# Side-chain changes in a nanobody against a Lewinellaceae AAA domain-containing protein

The site on this AAA domain-containing protein from Lewinellaceae mixes greasy and charged groups across a strand, a loop and a helix. A binder must cover the exposed hydrocarbon while leaving nearby charges and backbone groups with partners or access to water. All structures and outcomes here were computed, and none was tested experimentally.

Target sequence: MNFILIFGPPAVGKMTVGKALAAKTGYKLMHNHVSLELANRFFDFGTDPFRKIDRLVRFGVFEVVADSDLPGFIFTFCWAMGLPEDRKYVDQIVKIFTDAGAKVHYVELTASQATRLKRNRHPDRLAEKPSKRNIAHSEKCLLSDDENYRENTLPGEMPERKIFKINNESLTADEVADLVMGHYGFPADV

Starting nanobody: EVQLVESGGGQVETGGSLRLSCQASGSTVTLKAMAWFRQRPGKEREFVATINEDGDPTTYGSSVKGRFTISRDNAKSTVYLQMNSLKPEDTAVYYCYATDDDDFSWGQGTQVTVSS

Folding the sequences together gives this model.
């Protein structure tokens, strides 16, 4: 099985690229907000029970999928490069898939803050992420997140992971997916 | 910054062939991915083909698969698009694209016109 981790800063287009890649390959997609939105139905963001539900759902899905006969699985994540907890979290996910014999592929997206602010207001994002429909609030969160975290790699960072980094400033999600498929040799869905 | 220059465009009759070239300049590093896109009259830009830095694998848009072949010569910093069995629907401006981590570049485009 192919496991694809799509990562990058908020509103860079991880979900839309993930959807485009899923549509073109037939691979299954779980974006970062699926489990967060579920947990938030019961508990406030950042509380201990919120984190417990979020983690339970994610790792339950990862373990079942990794043992399945699915050809590929796509996960999206805002990876804070300077946080040891995020690195440990990614390594735990990757281990589940590698222990099951999967090939792991790292796709990093980058774009300017101005472009990400514009994408944050886009109707497709608002339809998929109801918690982002308060644009004044979600914009403040994006700006605060950029100020507090580095969510893109520096040149030469983690070279052993063979990260495929794409600046998607001038590309559609479909065009990014086509480049990703070409880079890894993923077959098109028939 | 890498500059990309396309060449080989022109007019050809239906069923004919053309070979596009895209030469990269101003780069001291190997480009990771190179690709061709096109914009047909009144249409959105669409993907044509991409090639990895090692020349394999390659991927094609469904409308061109089996007729077009992408290749590269890293010694010349050049990507090629061999276009066979051309159709009027292939009439477009063809753009070369290259990416290398944070950086990317587009060519200015070359016109291909396929007459009936």
């Amino acid at each position: 099985m192919n496991f694809i981790l799509i990562f990058g800063p908020p509103a860079v287009g991880k979900m839309t690229v993930g959807k485009a890649l899923a549509a073109k390959t037939g691979y299954k997609l779980m974006h970062n907000h699926v489990s967060l939105e579920l947990a938030n139905r019961f508990f406030d963001f950042g509380t201990d029970p919120f984190r417990k539900i979020d983690r339970l759902v994610r790792f339950g899905v990862f373990e079942v999928v990794a043992d399945s006969d699915l050809p590929g699985f796509i996960f999206t994540f805002c990876w804070a490069m300077g946080l040891p907890e995020d690195r440990k979290y990614v390594d735990q996910i990757v281990k589940i898939f590698t222990d099951a014999g999967a090939k792991v592929h790292y796709v990093e997206l980058t774009a300017s803050q101005a472009t990400r602010l514009k994408r944050n207001r886009h109707p497709d994002r608002l339809a998929e992420k109801p918690s982002k429909r308060n644009i004044a609030h979600s914009e403040k969160c994006l700006l605060s997140d950029d100020e507090n975290y580095r969510e893109n790699t520096l040149p030469g960072e983690m070279p052993e992971r063979k990260i495929f980094k794409i600046n998607n400033e001038s590309l559609t999600a479909d065009e990014v997916a086509d480049l990703v498929m070409g880079h890894y040799g993923f077959p098109a869905d028939v | 910054e890498v500059q990309l220059v396309e060449s080989g465009g022109g007019q050809v009759e239906t069923g004919g062939s053309l070979r596009l070239s895209c030469q990269a300049s101003g780069s001291t590093v190997t480009l990771k991915a190179m690709a061709w896109f096109r914009q047909r009259p009144g249409k959105e830009r669409e993907f044509v083909a991409t090639i990895n830095e090692d020349g394999d694998p390659t991927t094609y848009g469904s409308s061109v698969k089996g007729r077009f072949t992408i290749s590269r010569d890293n010694a010349k910093s050049t990507v090629y698009l061999q276009m066979n069995s051309l159709k009027p629907e292939d009439t477009a401006v063809y753009y070369c694209y290259a990416t290398d981590d944070d950086d990317f570049s587009w060519g200015q485009g070359t016109q291909v016109t396929v007459s009936s």

Residues are numbered sequentially along each chain, without an antibody numbering scheme. Every mutation was in the nanobody, and each variant was compared with its parent, the best design up to that point.

## 1. Aspartate 102 to leucine and phenylalanine 104 to leucine

In CDR3, Asp102 formed a salt bridge with target Lys165 and a backbone hydrogen bond to Asn167, while Phe104 lay against target Asn167, Glu169 and Ser170. For the double leucine variant, expected binding was far weaker than the parent's. No reliable complex emerged, and the effects of losing the charge and the ring could not be separated.

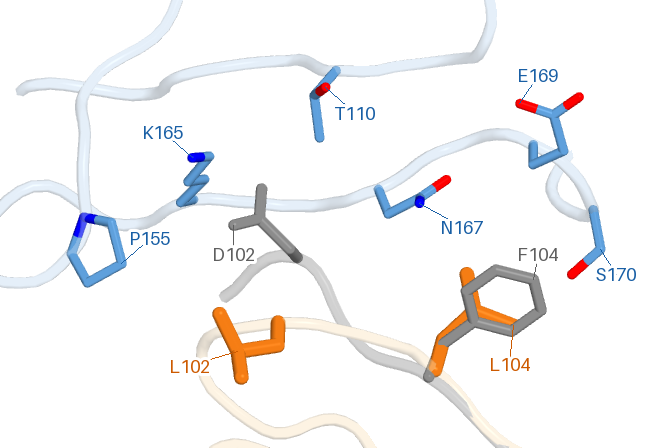
Leu102 and Leu104 are overlaid on the parent's pose near target Lys165, Asn167 and Ser170, with old side chains gray, new ones orange and target residues blue. The close-ups each come from a single predicted structure, whose polar contacts are dashed; the discussion ignores those that don't recur across predictions.

## 2. Threonine 59 to serine

Thr59 in CDR2 only grazed Met181 and Gly182 of the target helix. When serine was introduced, predicted binding improved, and this variant became the parent. Ser59 rested against Gly182, perhaps because losing the branching methyl group allowed a closer approach.

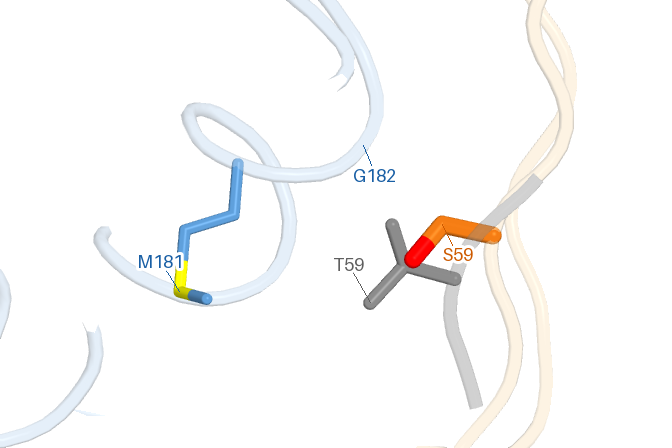
Threonine 59 to serine is shown beside target Met181 and Gly182.

## 3. Alanine 35 to glycine and tyrosine 97 to phenylalanine

Ala35 in CDR1 brushed target Leu179, and Tyr97 in CDR3 packed against Leu171 and Leu179. The pair of mutations was predicted to be strongly unfavorable for binding. The variant had no dependable placement on the target. Either the missing hydroxyl or the added flexibility of glycine could have been responsible.

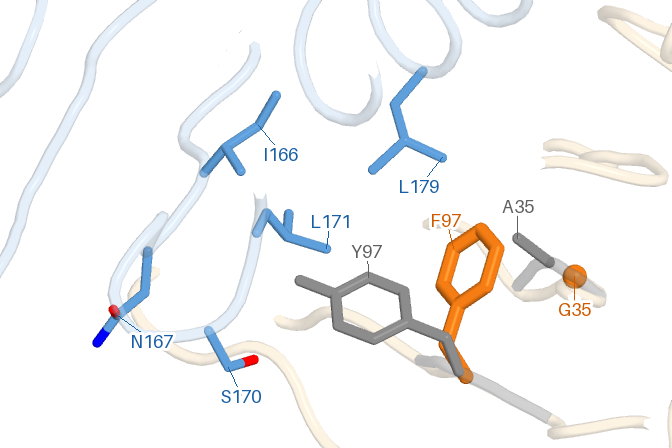
Gly35 and Phe97 are overlaid on the parent's pose near target Leu171 and Leu179.

## 4. Serine 59 to threonine and tyrosine 97 to glutamine

Ser59 contacted target Gly182, and Tyr97 covered the two target leucines. With both mutated, the nanobody was expected to bind much less strongly, and its orientation became uncertain. Thr59 had been compatible with the starting complex, so suspicion fell mainly on glutamine, a polar substitute for a ring on a greasy patch.

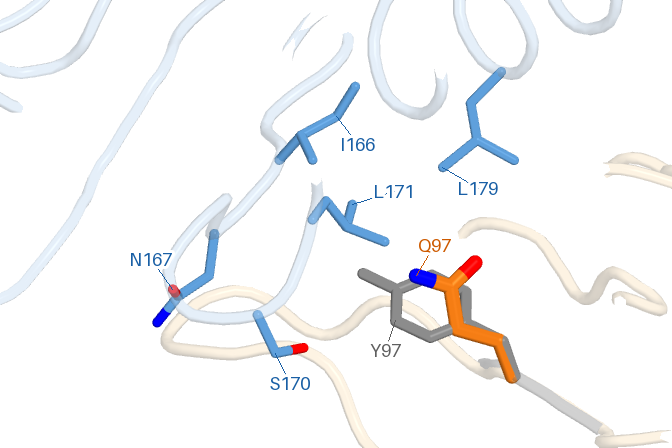
Tyrosine 97 to glutamine is overlaid on the parent's pose near target Leu171 and Leu179.

## 5. Asparagine 52 to leucine and aspartate 101 to alanine

Asn52 in CDR2 hydrogen-bonded to the backbone and side chain of target His183. Asp101 in CDR3 skimmed target Lys165, Ile166 and Asn167. The substitutions sharply reduced predicted affinity, leaving no well-defined complex. Leucine cannot make the amide's hydrogen bonds, a plausible cause, although Ala101 may also have contributed.

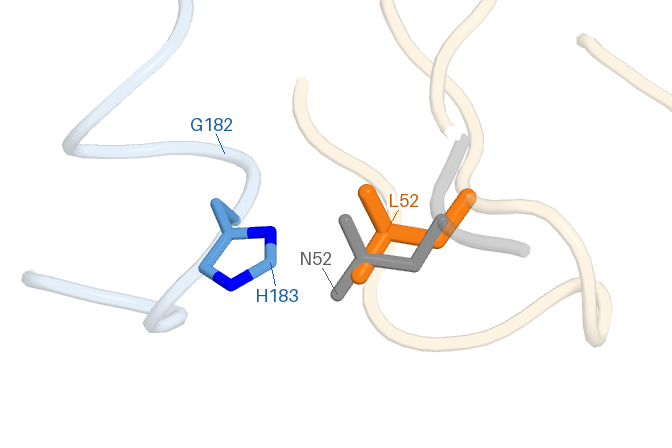
Asparagine 52 to leucine is shown beside target Gly182 and His183.

## 6. Tyrosine 97 to isoleucine

Tyr97, which lay over target Leu171 and Leu179, was now mutated alone. For this variant, expected binding was far weaker, and no credible binding mode was found. Hydrophobicity was apparently insufficient. Together with the phenylalanine and glutamine variants, this suggested a need for tyrosine's full shape, possibly including its hydroxyl.

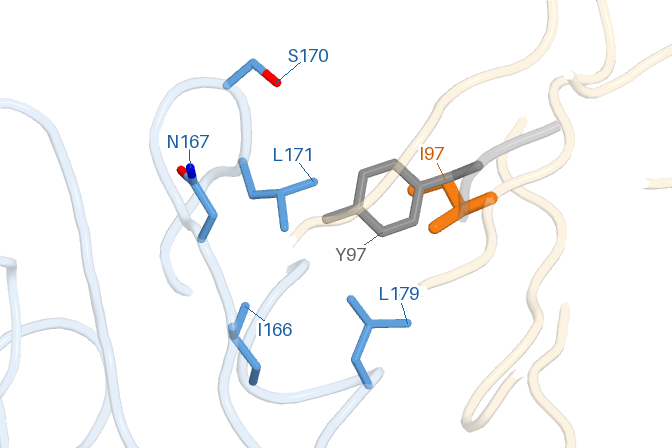
Tyrosine 97 to isoleucine is shown with target Leu171 and Leu179.

## 7. Asparagine 52 to glycine and proline 57 to isoleucine

Asn52 was bonded to target His183, while Pro57, also in CDR2, lightly touched Gly182, His183 and Gly185. When both mutations were introduced, predicted binding was greatly weakened. No trustworthy complex resulted. Besides removing the amide, exchanging a rigid proline and adding a glycine may have loosened the loop.

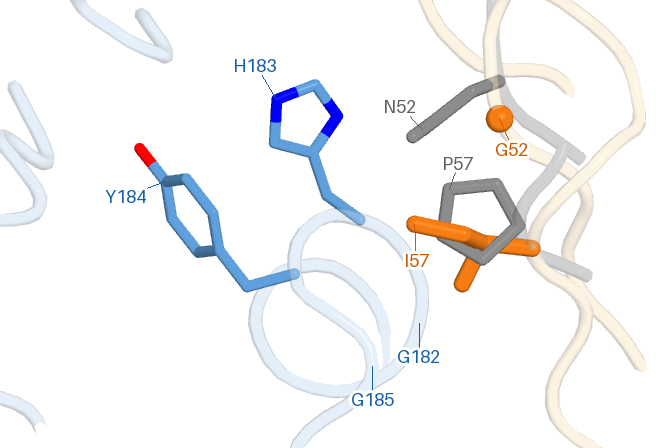
Gly52 and Ile57 are shown near target Gly182, His183, Tyr184 and Gly185.

## 8. Aspartate 102 to glycine

Asp102 still paired with target Lys165 and made its backbone hydrogen bond to Asn167. Glycine was predicted to be favorable for binding and was carried forward. The old contacts gave way to a hydrogen bond between the backbones of Gly102 and target Lys165. Glycine probably let CDR3 settle against the strand, which outweighed the loss of the salt bridge.

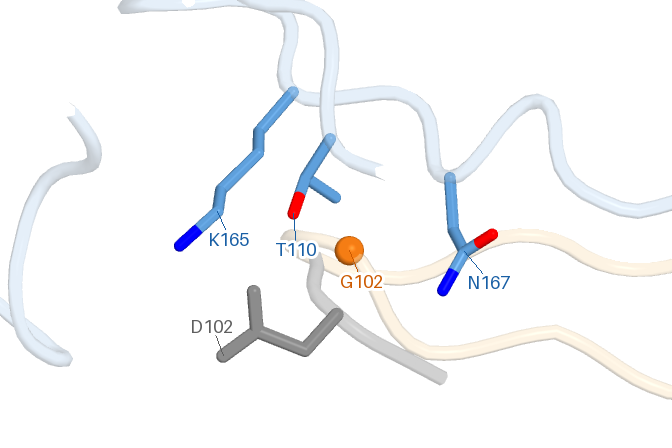
Aspartate 102 to glycine is shown with target Lys165 and Asn167.

## 9. Glycine 102 to isoleucine

Gly102 paired, main chain to main chain, with target Lys165. With isoleucine here, the nanobody was expected to bind far less strongly. Ile102 touched target Pro155 instead, and the hydrogen bond disappeared. The bulky, branched side chain probably kept the loop off the strand.

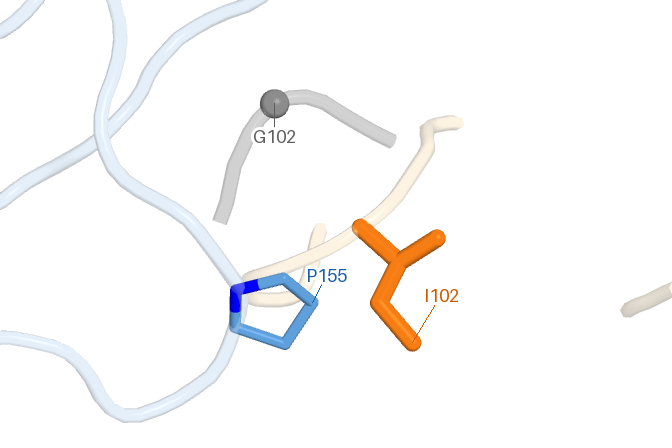
Glycine 102 to isoleucine is shown near target Pro155, with the parent overlaid on the variant's pose.

## 10. Proline 57 to alanine

In this parent, Pro57 rested on target Gly185. The substitution was about neutral for predicted affinity and was not kept. Ala57 only skirted target residues 182 to 185. Nanobody Thr50 gained contact with target Leu179 as Phe37 lost it, and Asn52 lost its bond to the His183 side chain. Proline itself appeared dispensable.

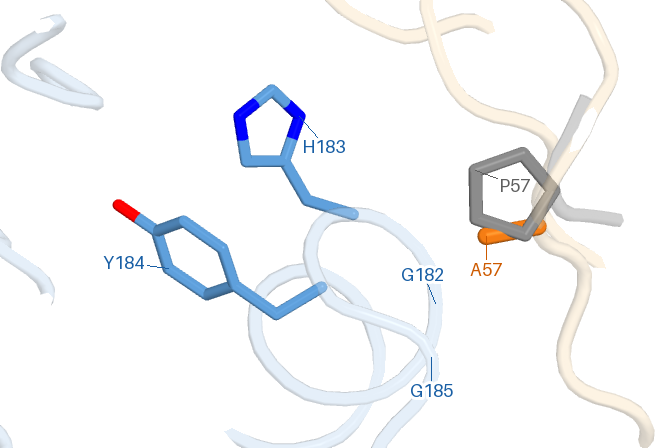
Proline 57 to alanine is shown beside target Gly182 through Gly185.

## 11. Aspartate 101 to tyrosine and glycine 102 to alanine

Asp101 made glancing contact with target Pro155, Gly156 and Lys165, next to the backbone bond from Gly102. For this variant, expected binding was much weaker than the parent's. Tyr101 hydrogen-bonded to target Thr153 and packed against Pro155 and Lys165. Ala102 touched Lys165 and made a backbone bond to Asn167. The new contacts did not explain the decline, although the lost backbone pairing with Lys165 may have mattered.

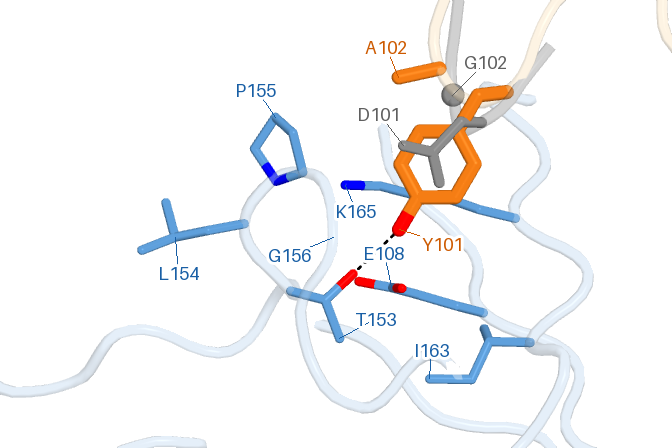
Tyr101 and Ala102 are shown with target Thr153, Pro155 and Lys165.

## 12. Lysine 32 to glutamine and serine 59 to tyrosine

Lys32 in CDR1 had no persistent target contact, and Ser59 now only grazed target Gly182. When the two mutations were introduced, predicted binding improved, giving a new parent. Gln32 hydrogen-bonded to the backbone of target Ile163 and packed against Phe164, while Tyr59 lay across Asp178 and Met181. Nanobody Pro57 also reached target Tyr184, and Thr50 replaced Phe37 against Leu179. Both new side chains plausibly covered unused surface, but neither could be credited alone.

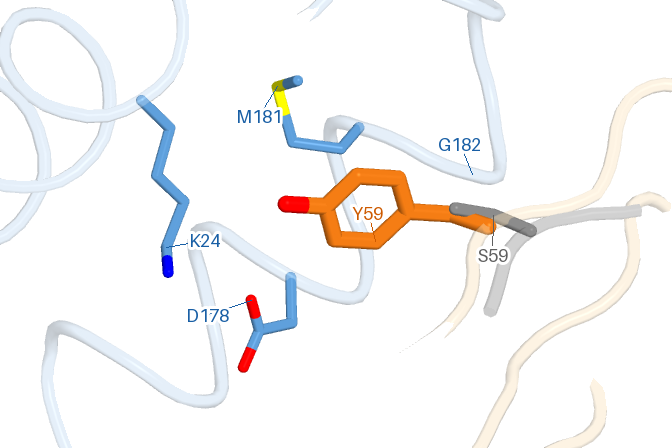
Serine 59 to tyrosine is shown with target Asp178, Met181 and Gly182.

## 13. Alanine 35 to isoleucine and glycine 102 to glutamate

Ala35 sat at the edge of target Leu179, and Gly102 retained its bond to Lys165. The combination was predicted to be highly unfavorable for binding. No convincing complex formed, despite an acid that could in principle pair with the lysine. Crowding at either position was a possible cause.

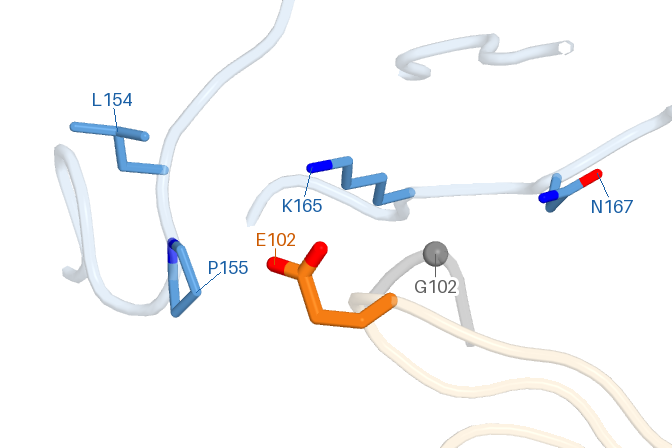
Glycine 102 to glutamate is shown near target Pro155, Lys165 and Asn167.

## 14. Proline 57 to serine

Pro57 packed against target Tyr184 and Gly185. With serine here, the nanobody was expected to bind about as strongly, and the parent was retained. Ser57 hydrogen-bonded to the backbones of target Gly182 and Gly185, but Asn52 lost its bonds to His183. Gains and losses apparently cancelled, suggesting that the Asn52 bonds were replaceable.

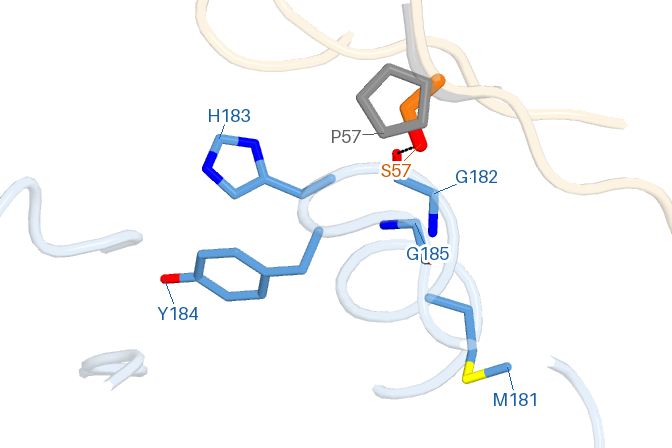
Proline 57 to serine is shown with target Gly182, His183 and Gly185.

## 15. Alanine 33 to glycine

Ala33 in CDR1 touched target Phe164. The substitution was essentially neutral for predicted affinity and was not adopted. Gly33 made no lasting contact, while nanobody Phe104 gained one with target Glu169. The methyl group probably contributed little.

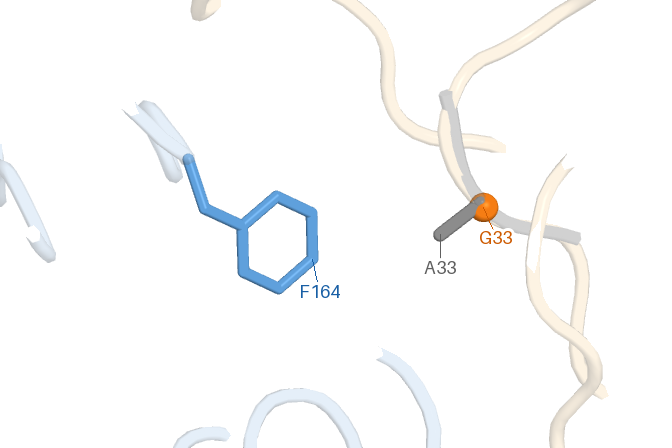
Alanine 33 to glycine is shown beside target Phe164.

## 16. Tyrosine 59 to arginine

Tyr59 covered target Asp178 and Met181. For the arginine variant, expected binding was on par with the parent's, so tyrosine stayed. Arg59 packed along Asp178, Met181 and Gly182 and formed a salt bridge with Asp178. However, it approached the target's positive Lys24, and Pro57 lost contact with Tyr184, which may have offset the gain.

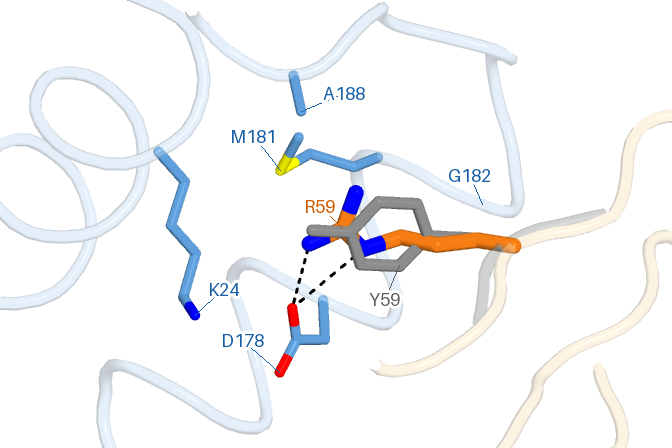
Tyrosine 59 to arginine is shown with target Lys24, Asp178 and Met181.

## The resulting design

The best design was variant 12, carrying Gln32, Tyr59 and Gly102. Its interface was modelled with confidence, and its predicted binding was far better than the starting nanobody's.

Final sequence: EVQLVESGGGQVETGGSLRLSCQASGSTVTLQAMAWFRQRPGKEREFVATINEDGDPTYYGSSVKGRFTISRDNAKSTVYLQMNSLKPEDTAVYYCYATDDGDFSWGQGTQVTVSS

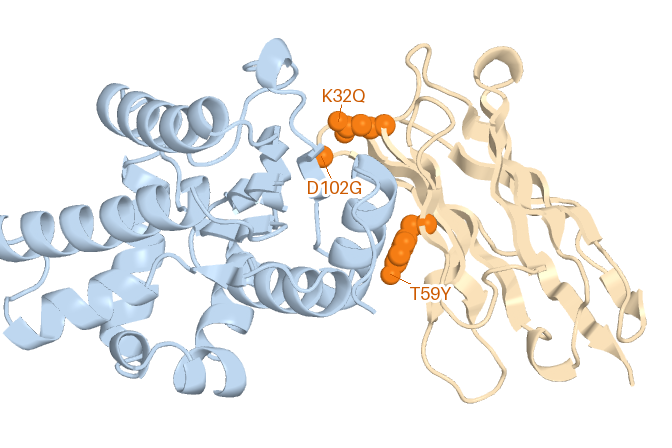
The final complex is shown with the target pale blue, the nanobody pale orange and side chains differing from the start as orange spheres.

## What the predictions favored

At the target's Leu171 and Leu179, the predictions favored tyrosine at nanobody position 97. Against the strand, they favored glycine at 102, whose backbone could pair with target Lys165. Gln32 and Tyr59 helped as a pair, reaching target Phe164 and Met181 respectively, and arginine served equally well at 59.

Untested framework residues completed the modelled interface: Arg45 paired with target Glu175, Phe37 and Phe47 lay against the helix, and Trp106 met Ser170 and Leu171. Position 33 tolerated glycine, and position 57 tolerated alanine or serine.

The predictions argued most clearly against replacing Tyr97 or adding branched bulk at 102. Ala35, Asn52, Asp101 and Phe104 were also prudent to retain, although they were changed only in double mutants and their individual importance remained uncertain.